# Side-chain replacements in an antibody Fv against a GIY-YIG nuclease family protein

The target was a GIY-YIG nuclease family protein from Actinomycetaceae.

Target sequence: MTYSDSTSLGQMNLKYLRFNVSQLKSISALIPERRRGIYILQFFNGEFYVGQAQNVVTRFAQHRHSHTNHHEAWDDIEKLWFMPVPQDLDLTRIENSEIRRFRESGKPLRNRALN

Starting heavy and light chains, each numbered sequentially: VH: DVQLQESGPSLVKPSQTLSLTCSVTGDSISNDDNSWIRKFPGNRLEYMGYVDPFGYTEYNPSLKSRISITRDTSKNQYYLDLNSVTTEDTATYYCANSNRGYWGQGTLVTVSA VL: DIVLTQSPATLSVTPGNSVSLSCRASQSIDGYLHWYQQKSHESPRLLIKAKGKLLSGIPSRFSGSGSGTDFTLSINSVETEDFGMYFCQQTNEFPYTFGGGTKLEIK

The predicted pose of the binder on its target:
Amino acid sequence: MTYSDSTSLGQMNLKYLRFNVSQLKSISALIPERRRGIYILQFFNGEFYVGQAQNVVTRFAQHRHSHTNHHEAWDDIEKLWFMPVPQDLDLTRIENSEIRRFRESGKPLRNRALN
Amino acid sequence: DVQLQESGPSLVKPSQTLSLTCSVTGDSISNDDNSWIRKFPGNRLEYMGYVDPFGYTEYNPSLKSRISITRDTSKNQYYLDLNSVTTEDTATYYCANSNRGYWGQGTLVTVSA
Amino acid sequence: DIVLTQSPATLSVTPGNSVSLSCRASQSIDGYLHWYQQKSHESPRLLIKAKGKLLSGIPSRFSGSGSGTDFTLSINSVETEDFGMYFCQQTNEFPYTFGGGTKLEIK
């Protein structure tokens, strides 16, 4: 049924939670714990961004105030997903695996490090 | 250019299942939410539901027990099944990526004995 | 569900004049309101996306304003191809909902 049901993510019992952009103001209440993981943003132009955070609530707050480096204009964000990842799993390895899956499936990525 | 095209029957009998196909070209259906939206006689539009880039679905609560949206990424198609239709389901049905402004031409489905 | 009320139901205008179409939400939808045009026997055409963003290829005589509950679509110097139905849609919360429409017709 879903993207994660038959993948290595499903085998590790990992799945994404979806949020509307309108819920960002309430994000600390919507994610009260288990804030370490992988996040995905999708922008109005259809591009995706895949990132990792030790604390996704802090990372989303940094995006709201930052406009120089990894900045993604909040006005351009349309959809968000967050996958909590337990401490015993390697965040960078999962992030890289997810970026590879997006590229192999042809999803347009904004992740700048790989160009 | 992204193009969407609805196909399926134009006439369905009450209590049957309405089944429609949306064929998409120009982009992968796994790159965005793909929706079904219907327009009733009298110009009322209803957002029926969507399937997202990862295969998750969300359905309008007014239809939740009757609606199913599925997809086949290898064919770049997604589908609507609406069970137990009545004459009140008579409408023009659109498949859409409405957030990007891509809509099919619409197909009128009449539910009649 | 969030109800969107469009007014007027019908708006008659002489080409060259400017008009404003209203959409009012039953509760705050922040800036997550979109505007569509639909002509007879055509699919809806997205004109303006949330927060007043005009889509590429849409003439600059169209603009959207408002936030919270009160929204306006403005058409400066209406042209003959602008006549048809106009719908607003909110995407602040699911289920997404549409207004009942405003018919723009020649006076």

All structures and binding effects described here were predicted by computation rather than measured.

## 1. Light Asp30 to Met

With light Asp30 replaced by Met, the binder's predicted hold on the target stayed about the same. In CDR-L1, Asp30 had only grazed target Lys25, whereas Met packed against target Ser22, apparently to little benefit. The starting design remained the template for further replacements.

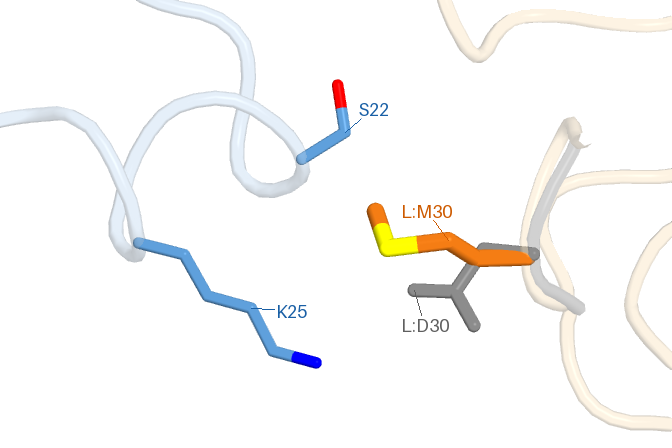
Light Asp30 to Met beside target Ser22 and Lys25, with the old side chain gray, the new one orange and target residues blue. Only one of the repeated predictions is pictured each time, with dashes for its possible hydrogen bonds; the discussion ignores those that don't recur across predictions.

## 2. Heavy Asp32 to Gln

The heavy Asp32 to Gln candidate seemed, in the model, to bind less strongly than the template. Neutral Gln gave up the CDR-H1 salt bridge to target Lys79 and found no steady partner. The pose shifted, and heavy Asp33 lost its bridge to target Arg18 and approached the like-charged target Glu78. Asp32 probably helped position the loop.

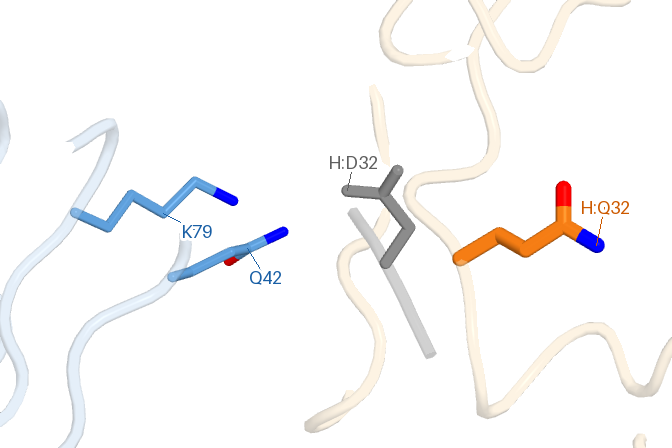
Heavy Asp32 to Gln with target Gln42 and Lys79.

## 3. Heavy Asp33 to Pro, heavy Phe54 to Tyr, light Asn92 to Ser

The predicted affinity conferred by these replacements trailed far behind the template's, and no reliable binding arrangement emerged. Asp33 had bridged target Arg18 and Lys79, Phe54 had rested against target Ile40, Trp81 and Phe102, and the Asn92 backbone had hydrogen-bonded to target Ser22. Proline lacks the charge for those bridges, a plausible but unisolated cause.

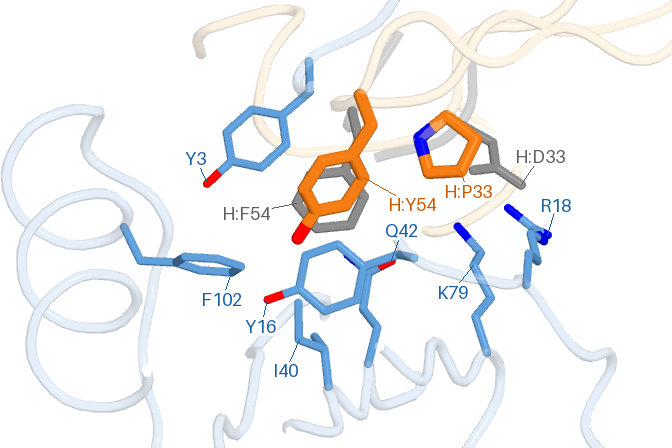
Heavy Asp33 to Pro and Phe54 to Tyr, laid onto the earlier pose, with target Arg18, Ile40, Lys79 and Phe102.

## 4. Heavy Thr57 to Leu

With heavy Thr57 to Leu applied, predicted binding was maintained. Neither side chain at this CDR-H2 position engaged the target consistently, so the added hydrophobic bulk presumably had nothing to bury. The template was unchanged.

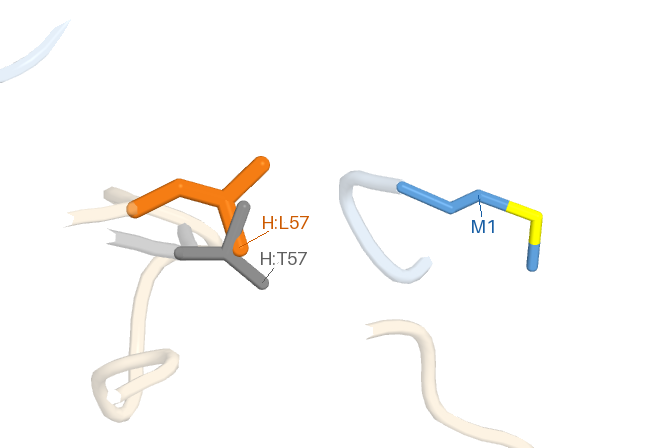
Heavy Thr57 to Leu with target Met1.

## 5. Light Asn92 to Tyr

When light Asn92 was replaced by Tyr, the modelled hold tightened. This CDR-L3 residue kept its backbone hydrogen bond to target Ser22, added a backbone-to-backbone bond there, and packed against target Val21 and Ser22. The ring probably covered surface that Asn had left open. Light Tyr32 also moved off target Ser22 to reach target Phe44 and the Ile77 backbone. This candidate became the template.

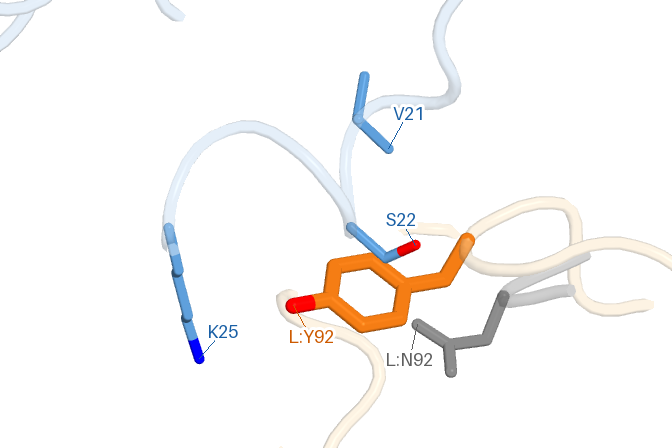
Light Asn92 to Tyr with target Val21, Ser22 and Lys25.

## 6. Light Tyr32 to Leu

The light Tyr32 to Leu candidate appeared in the prediction to bind less strongly than the template. Leu still touched target Val21 and Phe44, but had no polar group to hydrogen-bond to the target Ile77 backbone. Packing by light Lys53 and Tyr92 also diminished. Hydrophobicity alone seemed insufficient at this CDR-L1 position.

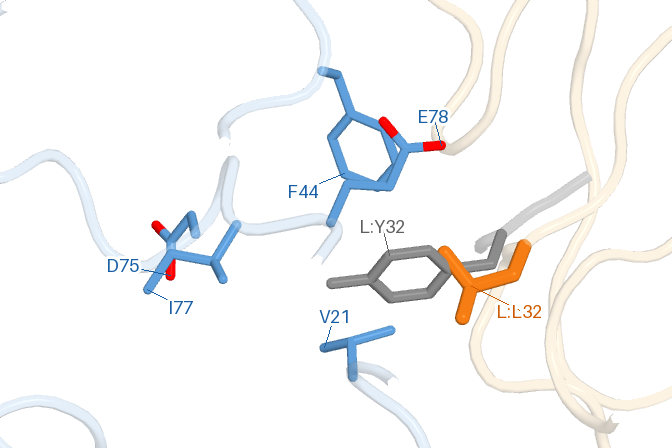
Light Tyr32 to Leu with target Val21, Phe44 and Ile77.

## 7. Heavy Ser30 to Ile

The computed affinity with heavy Ser30 to Ile roughly equalled the template's. Both residues hydrogen-bonded to target Lys107 through the CDR-H1 backbone, which likely explained why the side chain mattered little. The replacement was not retained.

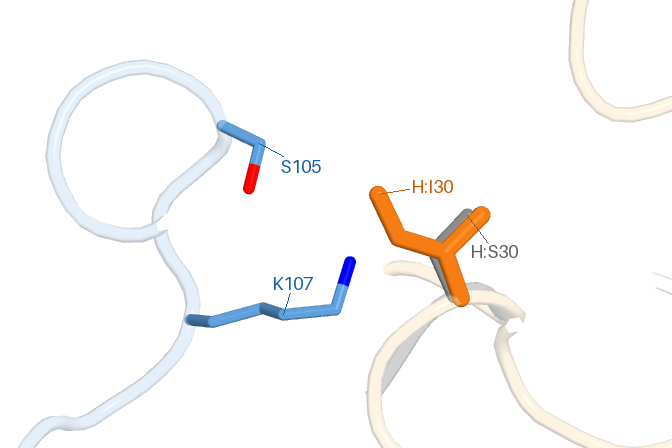
Heavy Ser30 to Ile with target Ser105 and Lys107.

## 8. Light Lys53 to Asp

With light Lys53 to Asp applied, predicted binding was greatly reduced, and the complex could not be modelled with confidence. In CDR-L2, Lys53 had lain against target Phe44 and formed a salt bridge with target Asp76. Asp probably brought repulsion to this acidic patch while offering the ring little nonpolar surface.

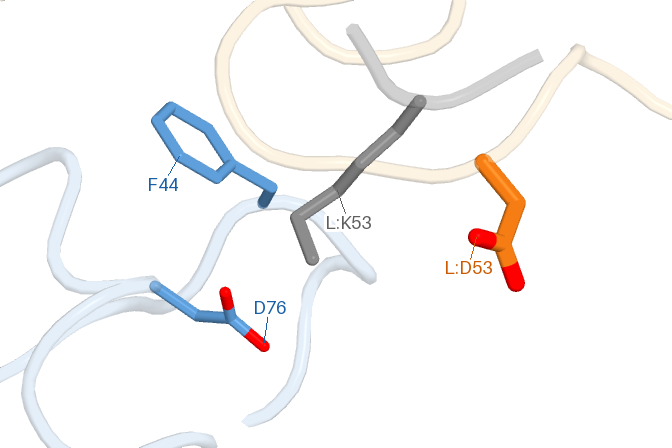
Light Lys53 to Asp, laid onto the earlier pose, with target Phe44 and Asp76.

## 9. Heavy Asn31 to Ser, heavy Asp52 to Trp, light Tyr92 to Gln

Once these replacements were present, the predicted hold loosened sharply, leaving no dependable pose. Asn31 had contacted target Gln42 and Lys107, Asp52 had bridged target Arg18 and hydrogen-bonded to target Trp81, and Tyr92 had covered target Val21 and Ser22. Bulky, uncharged Trp may have disrupted the Arg18 site, although the individual effects could not be separated.

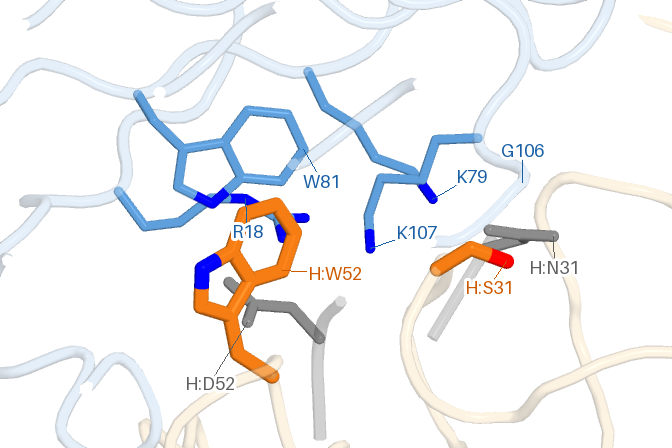
Heavy Asn31 to Ser and Asp52 to Trp, laid onto the earlier pose, with target Arg18, Trp81 and Lys107.

## 10. Heavy Pro53 to Met

The heavy Pro53 to Met candidate was predicted to bind more strongly than the template. There, this CDR-H2 proline had touched only target Trp81, whereas Met also reached target Ile40, Phe48 and Phe102. The longer, flexible side chain apparently filled this hydrophobic patch well enough to outweigh hydrogen bonds lost by heavy Ser30 and Tyr50. This candidate became the template.

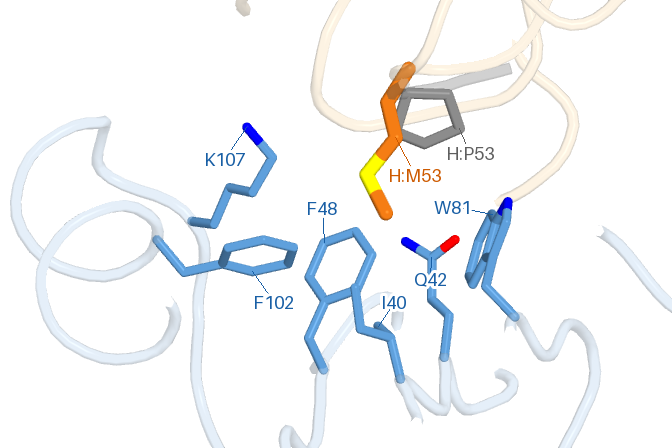
Heavy Pro53 to Met with target Ile40, Phe48, Trp81 and Phe102.

## 11. Heavy Tyr50 to Asp, heavy Asn99 to Arg, light Lys51 to Phe

The modelled affinity of this combination fell far below the template's. Asp50 lost the tyrosine's packing on target Arg18. Phe51 touched target Asp75 but could not reproduce the lysine's salt bridge to it. Arg99 exchanged a hydrogen bond to target Lys79 for a bridge to target Glu78 and packing on Phe44. The bridges from heavy Asp32 to target Lys79 and heavy Asp33 to target Arg18 also broke, so the new pairing probably could not offset the combined losses.

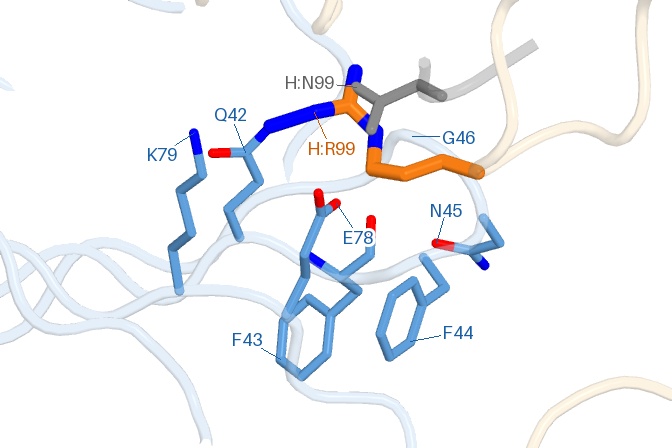
Heavy Asn99 to Arg with target Phe44, Glu78 and Lys79.

## 12. Heavy Tyr56 to Asn, light Asp30 to Arg, light Lys53 to Met

With these replacements applied, predicted binding was enhanced. Asn56 stayed against target Arg18 and traded contact with target Met1 for a hydrogen bond to the target Tyr16 backbone. Arg30 formed a salt bridge with target Asp75, where Asp30 had lacked a steady partner. Met53 packed on target Phe44 and Asn45 but surrendered the bridge to target Asp76, which light Lys51 now paired with.

No single replacement could be credited, but the result suggested that Asp at light position 53 had been penalized for more than the missing lysine bridge. This candidate became the template.

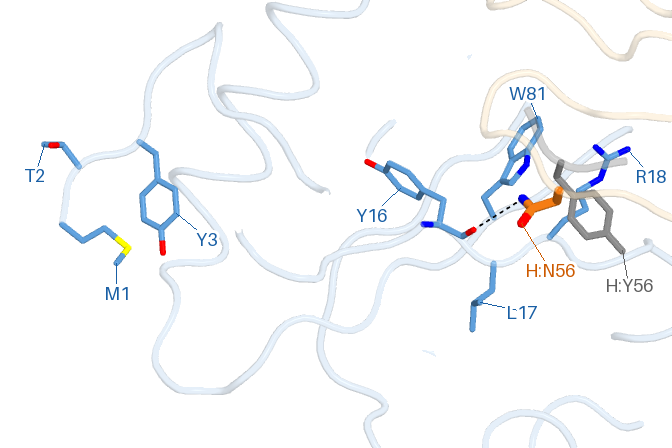
Heavy Tyr56 to Asn with target Met1, Tyr16 and Arg18.

## 13. Light Tyr32 to His

When light Tyr32 was replaced by His, the predicted hold was about the same. His lost packing on target Val21 and Ile77 but kept the Phe44 contact and the hydrogen bond to the Ile77 backbone. The contrast with Leu suggested that a ring able to donate a hydrogen bond suited this site. The template kept Tyr.

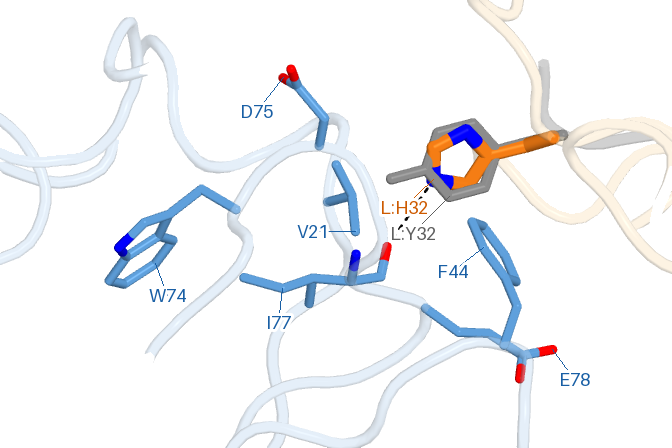
Light Tyr32 to His with target Val21, Phe44 and Ile77.

## 14. Heavy Asp52 to Ser, heavy Phe54 to Tyr, light Tyr92 to Trp

This candidate seemed, by computation, to bind less strongly than the template. Ser52 merely packed on target Trp81, losing the hydrogen bond to it and the bridge to target Arg18. Tyr54 left target Phe102 but reached Tyr3 and hydrogen-bonded to Arg101. Trp92 preserved the packing on target Val21 and Ser22 without the backbone-to-backbone bond. Heavy Asp32 also lost its bridge to target Lys79. Weakened charge pairing was a likely contributor, though no replacement was tested alone.

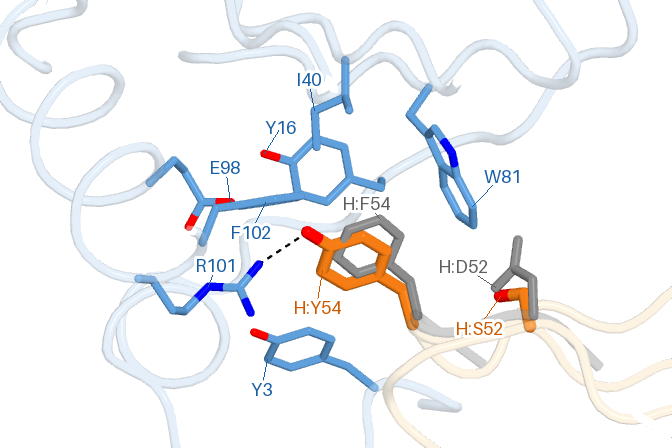
Heavy Asp52 to Ser and Phe54 to Tyr with target Trp81, Arg101 and Phe102.

## 15. Heavy Asn99 to Asp

The affinity predicted for heavy Asn99 to Asp roughly matched the template's. In CDR-H3, hydrogen bonds to target Gln42 and Lys79 gave way to a salt bridge with Lys79. However, the new charge sat near target Glu78, and heavy Asp32 and Ser98 lost their bonds to that lysine. Gains and losses apparently cancelled, and the template kept Asn.

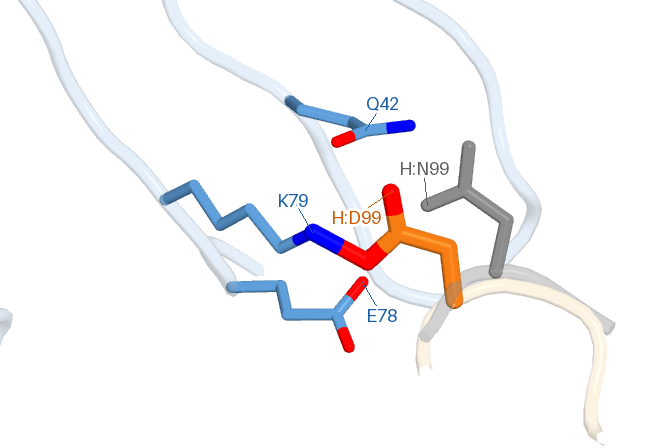
Heavy Asn99 to Asp with target Gln42, Glu78 and Lys79.

## 16. Light Glu93 to Asp

With light Glu93 to Asp applied, modelled binding was essentially maintained. In CDR-L3, Glu had only brushed target Asn20 and Ser22, whereas the shorter Asp packed against Ser22 and hydrogen-bonded to it. The contacts did not explain the absence of a gain. The template was unchanged.

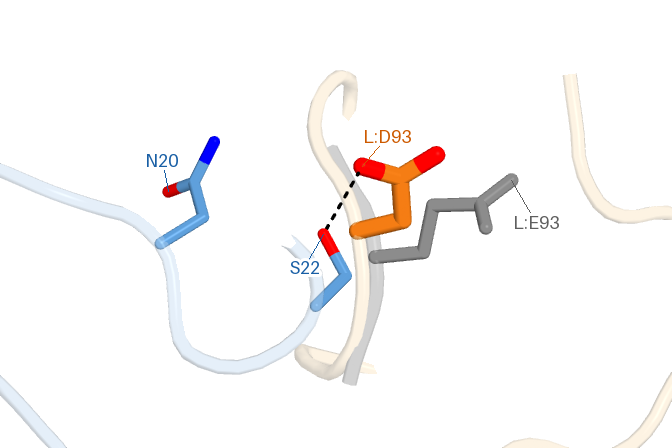
Light Glu93 to Asp with target Asn20 and Ser22.

## 17. Heavy Asp52 to Val, heavy Phe54 to Gly, light Lys51 to Ile

With these replacements present, the predicted hold loosened greatly. Val52 only skimmed target Arg18, Gly54 vacated the hydrophobic patch around target Trp81, and Ile51 lost the lysine's contacts with target Asp75 and Asp76. The pose shifted, and heavy Asp32 no longer bridged target Lys79. Removing charged and aromatic anchors together probably destabilized the arrangement.

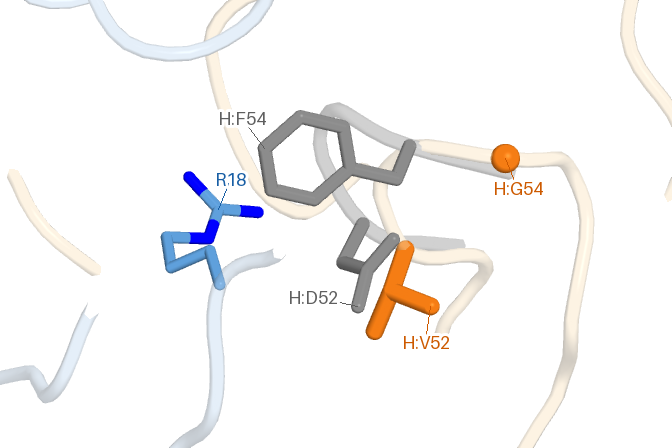
Heavy Asp52 to Val and Phe54 to Gly with target Arg18, with the old binder laid onto the new pose.

## The best design and what the target favored

Candidate 12 was the best design, with a confidently modelled interface and far better predicted binding than the start. It carried heavy Pro53 to Met and Tyr56 to Asn, and light Asp30 to Arg, Lys53 to Met and Asn92 to Tyr.

Final sequences: VH: DVQLQESGPSLVKPSQTLSLTCSVTGDSISNDDNSWIRKFPGNRLEYMGYVDMFGNTEYNPSLKSRISITRDTSKNQYYLDLNSVTTEDTATYYCANSNRGYWGQGTLVTVSA VL: DIVLTQSPATLSVTPGNSVSLSCRASQSIRGYLHWYQQKSHESPRLLIKAKGMLLSGIPSRFSGSGSGTDFTLSINSVETEDFGMYFCQQTYEFPYTFGGGTKLEIK

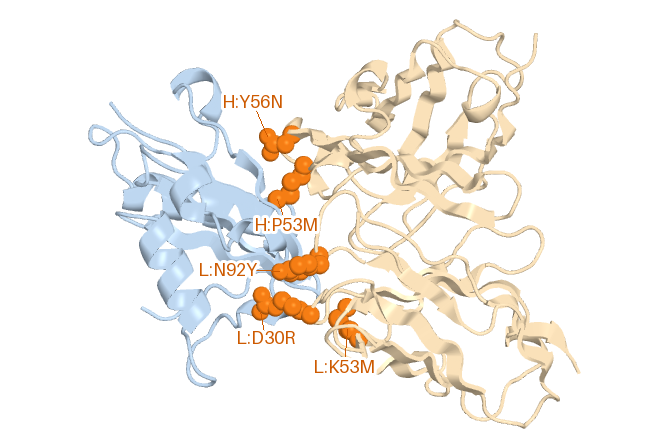
The final complex, with the target pale blue, the binder pale orange and side chains differing from the start as orange spheres.

On the heavy chain, the predictions favored Asp32, Asp33 and Asp52 opposite target Arg18 and Lys79, although only Asp32 was replaced alone. They also favored substantial hydrophobic side chains, Met53 and Phe54, on the patch around target Trp81 and Phe102.

On the light chain, they favored Tyr92 over target Val21 and Ser22, and a hydrogen-bonding ring at position 32 beside target Phe44 and Ile77. The best design also set light Met53 against target Phe44, and basic light Arg30, Lys51 and Lys49 opposite target Asp75, Asp76 and Glu78, respectively.

The predictions argued against an acid at light position 53, Leu at light position 32, and combinations that removed heavy Asp33, heavy Asp52 or light Lys51. Extra hydrophobic bulk at heavy positions 30 and 57, where it found no new partner, brought no predicted benefit.